Side-chain changes in a minibinder against an archaeal YokE-like PH domain-containing protein

The starting design was a 73-residue minibinder whose two helices, joined by a short loop, lay across a mostly helical surface of a YokE-like PH domain-containing protein from Archaea.

Target sequence: MTVETVKALIAKLIDFKEQEIRELKELLHTIEITPTEIAESPDANFLAKGEKVYARILRNDKELSIFPVKSLKIRTGDPAITWLKNKIFERASTKHGFQYKFLEKDGLLEAIKIKGSISDEQLEKLLNTCRWALEKASSRK

Starting design: SPSEEEMKELEKESDEAEDELADLVEKWMDAGSGGEADKELEAEAKPLFDAIMAVADFIKSWKERQALLKALQ

The binder's first helix placed Leu21 and Val25 against target Trp83, while its acidic side chains paired with target Lys87, Arg91 and Lys95. Binder Trp28 and Phe49 both met target Trp132, and the second helix continued past target Pro79, Lys136 and Arg140. Each round changed the working design, meaning the best binder so far, and was compared with it. All structures, and every gain, loss or lack of effect, were estimated by computation and not measured.

Round 1. Changing alanine 45 to glycine left the ranking about the same, and the starting design was retained. In the second helix, the alanine methyl group had rested on target Trp132, which glycine only grazed. That small contact appeared to contribute little.

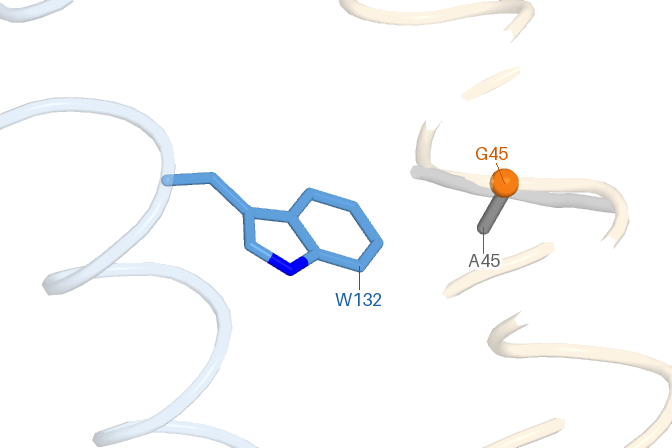
Alanine 45 to glycine beside target Trp132, with the old side chain in gray, the new in orange and the target residue in blue. Throughout, dashed lines are the polar contacts of just the one model drawn; the text follows the consensus of the predictions, so the two can differ.

Round 2. Alanine 45 to leucine scored about level with the working design and was not kept. Leucine lay against target Trp132 as alanine had, and elsewhere binder Met29 gained contact with target Leu126. With glycine, alanine and leucine all faring alike, the position seemed to tolerate a range of sizes without rewarding extra hydrophobic surface.

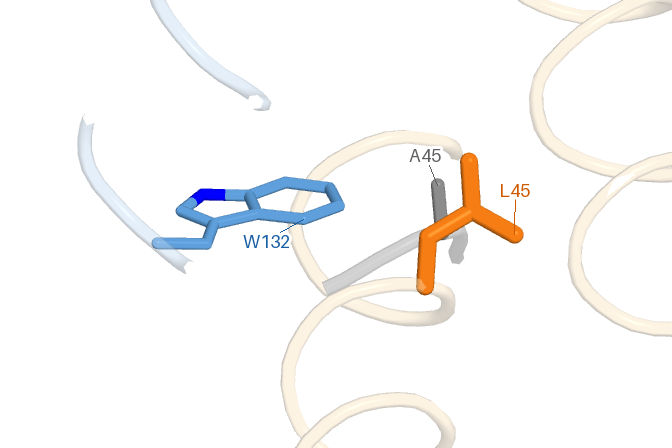
Alanine 45 to leucine, shown with target Trp132.

Round 3. Alanine 22 to serine and alanine 56 to arginine, made together, ranked worse and were discarded. Binder Ala22 had fitted against target Lys87 and Arg91, and binder Ala56 against target Pro79, but the variant could not be placed reliably on the target. A polar hydroxyl or a long charged chain may have suited these close contacts poorly, although neither change was tested alone.

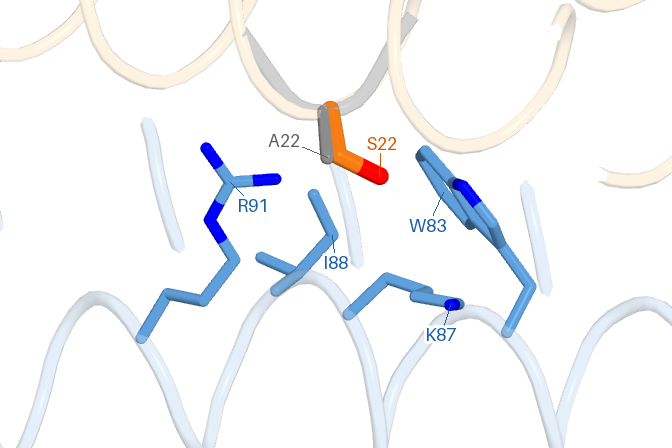
Alanine 22 to serine, overlaid on the earlier pose, with target Trp83, Lys87, Ile88 and Arg91.

Round 4. The pairing of leucine 21 to aspartate with glycine 32 to histidine was computed to be unfavorable and was dropped. Binder Leu21 had covered part of target Trp83, while Gly32, in the binder's loop, had only brushed target Glu121. No dependable arrangement emerged for the variant. A carboxylate would be a poor substitute for leucine against an aromatic ring, and losing glycine could have strained the loop, so either might have been responsible.

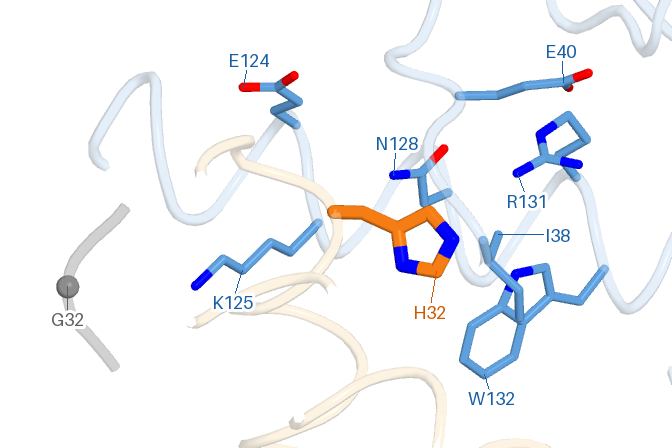
Glycine 32 to histidine, overlaid on the earlier pose, with target residues including Glu124, Lys125, Asn128 and Trp132.

Round 5. Alanine 43 to valine made no appreciable difference to the ranking, so alanine stayed. This second-helix position had lacked a steady partner, and the larger valine reached Ile38 in a target loop. Binder Ser33 meanwhile lost a hydrogen bond to target Glu121. The added hydrophobic contact may have been too peripheral to matter.

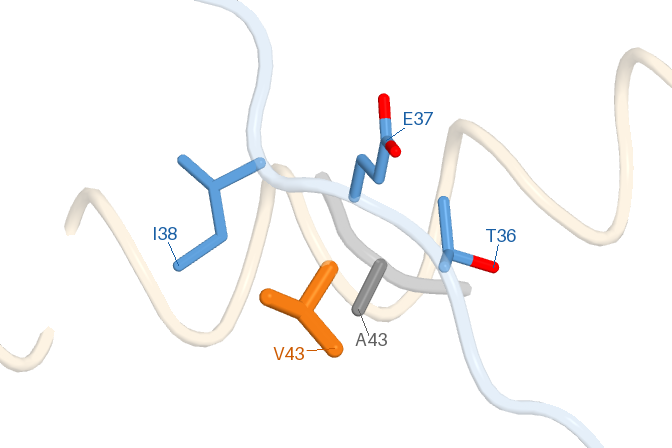
Alanine 43 to valine near target Thr36, Glu37 and Ile38.

Round 6. Aspartate 19 to glutamate was computed to be neutral and was not adopted. From the first helix, aspartate had formed a salt bridge with target Lys87, and the longer glutamate reached target Arg91 as well. Binder Glu18, however, lost its backbone hydrogen bond to target Trp83. Surface ion pairs compete with water, which may explain why another brought no net benefit.

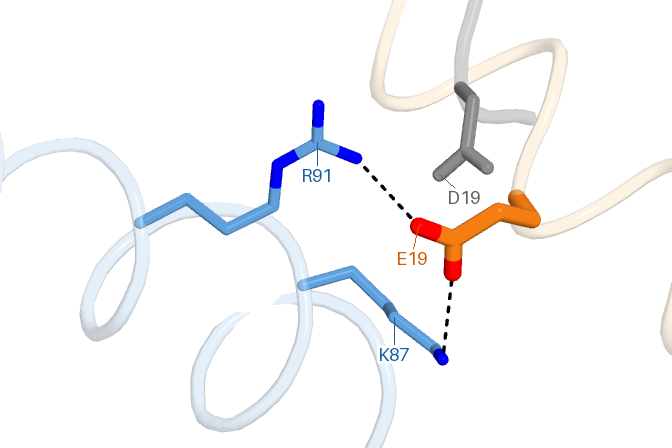
Aspartate 19 to glutamate with target Lys87 and Arg91.

Round 7. Changing tryptophan 28 to glutamate made the design less likely to bind, by the model, and tryptophan was retained. Near the end of the first helix, it had lain against target Lys125 and Trp132 and made a backbone hydrogen bond to that lysine. With glutamate, the binder's position became uncertain. The broad indole ring probably served as an anchor that a negative charge could not replace, even beside a lysine.

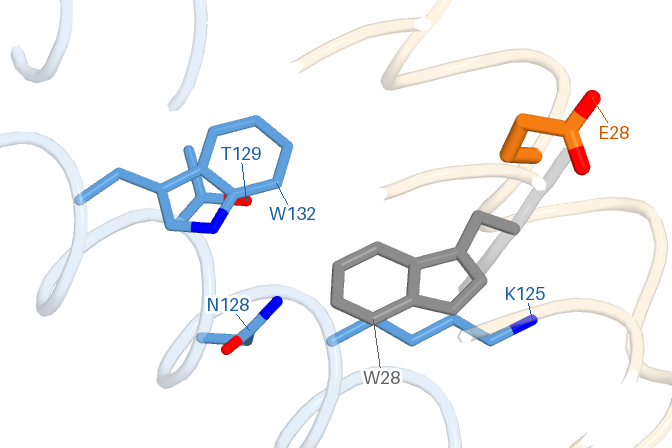
Tryptophan 28 to glutamate among target Lys125, Asn128, Thr129 and Trp132.

Round 8. Lysine 60 to aspartate scored above the working design and was carried forward. Lysine had made no consistent contact from the second helix, and aspartate merely skimmed target Pro79, so direct contacts did not explain the gain. Charge was a plausible cause: target Arg140 already paired with binder Asp57, one helical turn away, and an acid would suit that neighborhood better than another positive group.

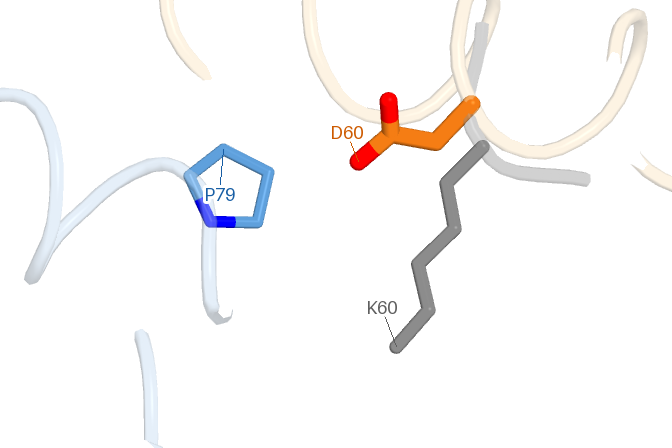
Lysine 60 to aspartate beside target Pro79.

Round 9. With glutamate 9 to lysine, the design ranked about the same as the working design, which now carried Asp60, and the change was set aside. Neither side chain engaged the target from this early part of the first helix. The charge reversal was presumably too distant to be felt.

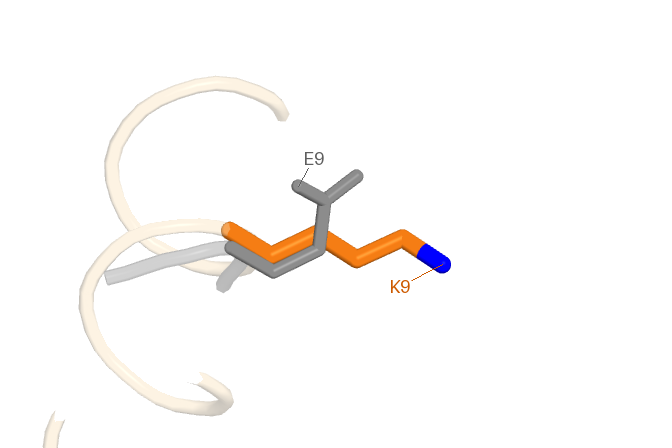
Glutamate 9 to lysine, with no target residue near enough to be drawn.

Round 10. Aspartate 60 to glutamate produced a near tie, leaving aspartate in place. The longer side chain settled against target Pro79, which aspartate had only skimmed, while contacts slipped elsewhere, including that of binder Met29 with target Lys125. The similar standing of the two acids supported the inference that charge mattered more here than length.

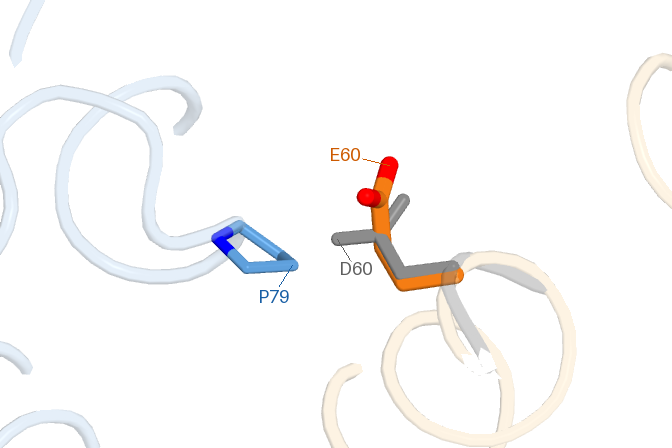
Aspartate 60 to glutamate near target Pro79, with the old binder overlaid on the new pose.

Round 11. On changing glutamate 26 to phenylalanine, the modelled interface improved, and this variant became the working design. Glutamate had formed a salt bridge from the first helix to target Lys95, whereas the phenyl ring lay against target Ile88, Arg91 and Ala92. Isoleucine, alanine and the aliphatic stem of arginine offer a nonpolar patch. Covering it apparently outweighed the loss of that salt bridge and of other contacts, including one between binder Asp19 and target Arg91.

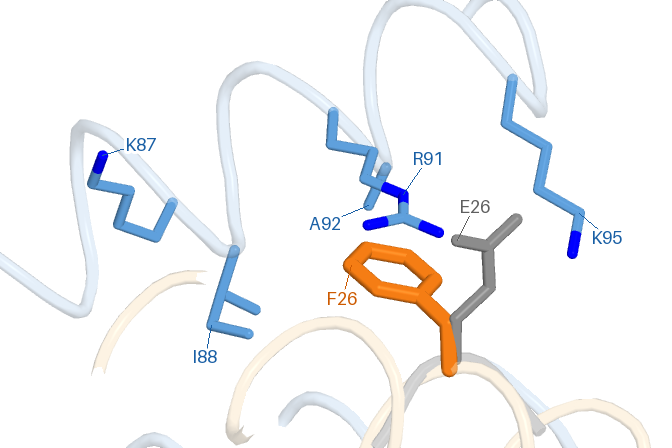
Glutamate 26 to phenylalanine with target Lys87, Ile88, Arg91, Ala92 and Lys95.

Round 12. Glycine 35 to serine together with alanine 54 to proline ranked far better, and both were kept. Loop position 35 had no lasting target contact before or after. In the second helix, Ala54 had lightly touched target Leu24 and Leu27, while proline rested on target Lys136. Nearby, binder Asp57 gained a backbone hydrogen bond to target Arg140, and binder Asp60 closed against the same arginine in a salt bridge. Proline often bends or disrupts a helix, and here a bend may have brought these acids into better register. Serine could also have restricted the loop, so the gain could be assigned only to the pair.

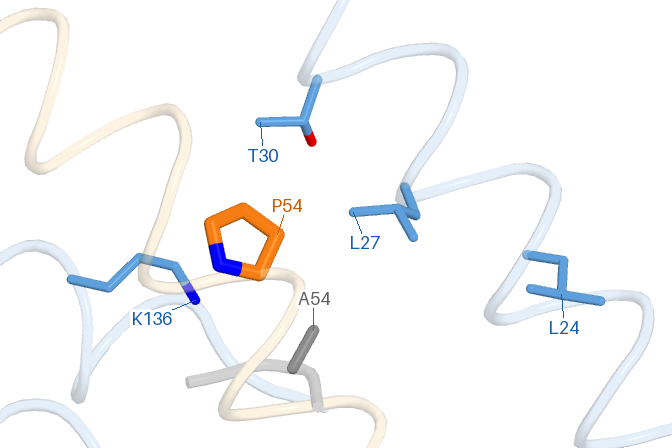
Alanine 54 to proline with target Leu24, Leu27, Thr30 and Lys136.

Round 13. Proline 47 to alanine was computed to be favorable and joined the working design. By this stage the proline had no steady target contact, and alanine made only glancing contact with the target loop at Ile33, Thr34 and Pro35. Such light touches hardly accounted for the result. Alanine restores a backbone amide hydrogen and favors helices, so it may have steadied this part of the second helix.

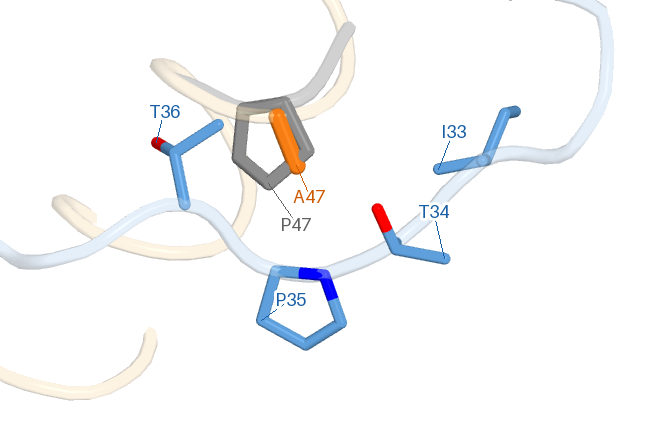
Proline 47 to alanine beside target Ile33, Thr34, Pro35 and Thr36.

Round 14. Serine 33 to arginine scored much like the working design and was not taken further. In the binder's loop, serine had hydrogen-bonded to target Glu121. Arginine preserved the backbone hydrogen bond and the packing there, but exchanged the side-chain hydrogen bond for a salt bridge with target Glu124. One polar interaction seemed to substitute for the other.

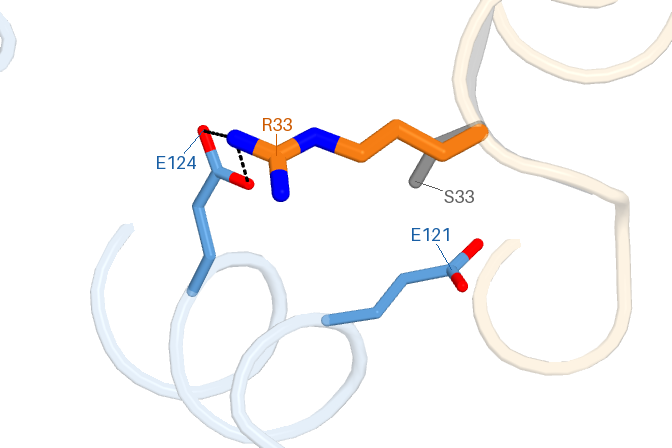
Serine 33 to arginine with target Glu121 and Glu124, the old binder overlaid on the new pose.

Round 15. When methionine 53 to arginine was combined with glutamate 64 to leucine, the modelled interface deteriorated sharply, and both were rejected. Methionine had nestled among target Ala80, Trp83 and Lys136, of which arginine retained only Lys136. Further along the second helix, Ala56 left target Pro79, and Asp57 and Ser61 lost hydrogen bonds to target Arg140. Position 64 had no regular partner in either form. A positive charge in a largely nonpolar site next to a lysine was therefore the likelier cause, though it was not tested separately.

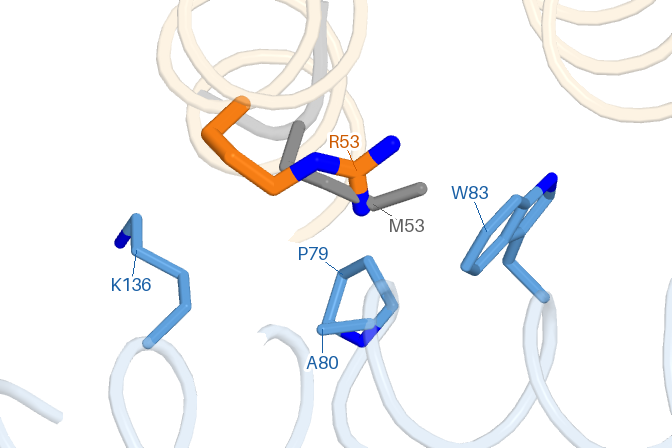
Methionine 53 to arginine among target Pro79, Ala80, Trp83 and Lys136.

Round 16. The ranking held steady after valine 55 to isoleucine, and valine remained. Valine had contacted target Leu27 from the second helix, whereas isoleucine, despite its extra carbon, found no persistent partner. The contact with Leu27 appeared dispensable.

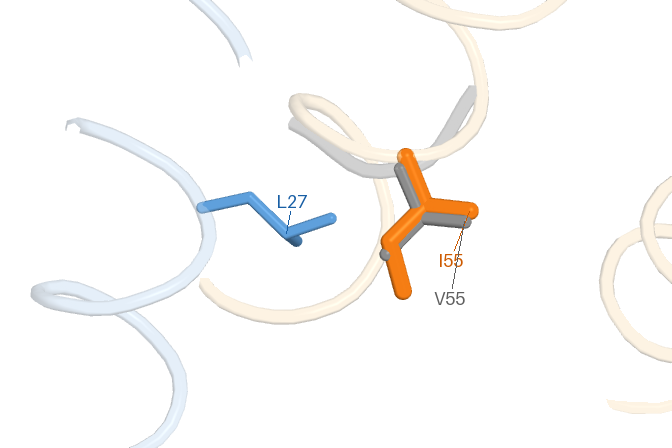
Valine 55 to isoleucine near target Leu27.

Round 17. Leucine 68 to isoleucine was about as likely to bind as the working design, by the model, and was not retained. Near the binder's C terminus, leucine had leaned on target Leu13 and Phe16, and its β-branched isomer did not maintain those contacts. Their loss without evident cost suggested that this end of the helix contributed less than the middle.

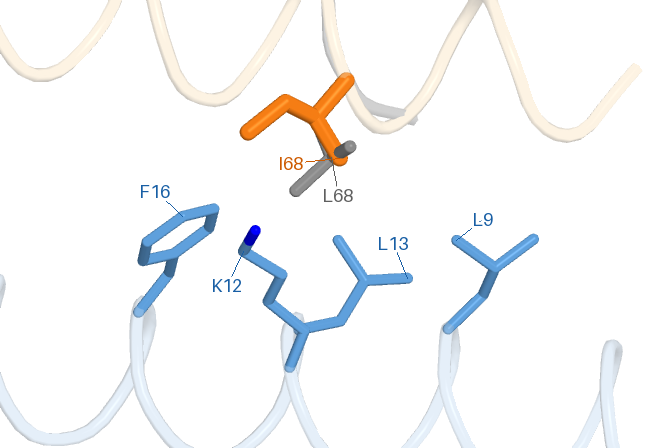
Leucine 68 to isoleucine with target Leu9, Lys12, Leu13 and Phe16.

The best design overall was the one reached in round 13. It ranked far better than the start, and its interface was predicted with confidence. It carried lysine 60 to aspartate, glutamate 26 to phenylalanine, glycine 35 to serine, alanine 54 to proline and proline 47 to alanine.

Final design: SPSEEEMKELEKESDEAEDELADLVFKWMDAGSGSEADKELEAEAKALFDAIMPVADFIDSWKERQALLKALQ

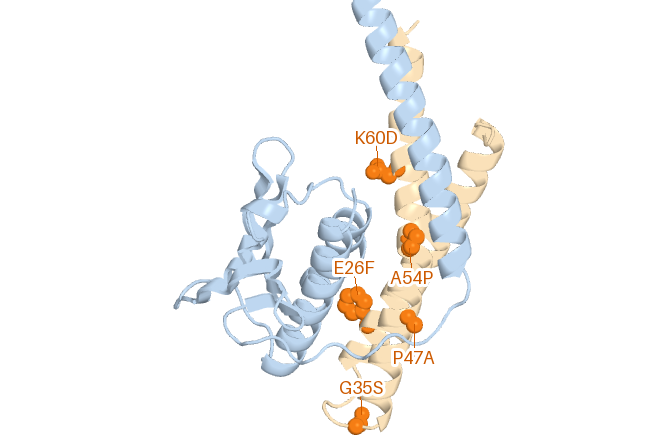
The whole final complex, with the target in pale blue, the binder in pale orange and the side chains that differ from the start as orange spheres.

Against this target, the predictions favored a hydrophobic center built around target Trp83 and Trp132. Binder Leu21, Val25, Phe49 and Met53 covered Trp83, a large aromatic at binder position 28 met Trp132 and Lys125, and another at position 26 extended the cover to target Ile88 and Ala92. Around this center, the favored design set acids opposite the target's basic residues: binder Asp15 and Asp19 at Lys87, Asp23 at Arg91, Asp30 at Lys95, Asp38 at Lys125, Asp57 at Lys136 and Arg140, and Asp60 at Arg75 and Arg140. Either acid served at positions 19 and 60 when tested. Backbone shape probably mattered too, since alanine was preferred to proline at 47, while proline at 54 was favored in company with serine at 35.

The predictions disfavored replacing binder Trp28 with an acid. On the weaker evidence of paired changes, they also argued against charge at binder positions 21 and 53, and against polar or bulky replacements for the alanines at 22 and 56. The substitutions tried at binder positions 9, 33, 43, 45, 55 and 68 offered little, even where they added a contact.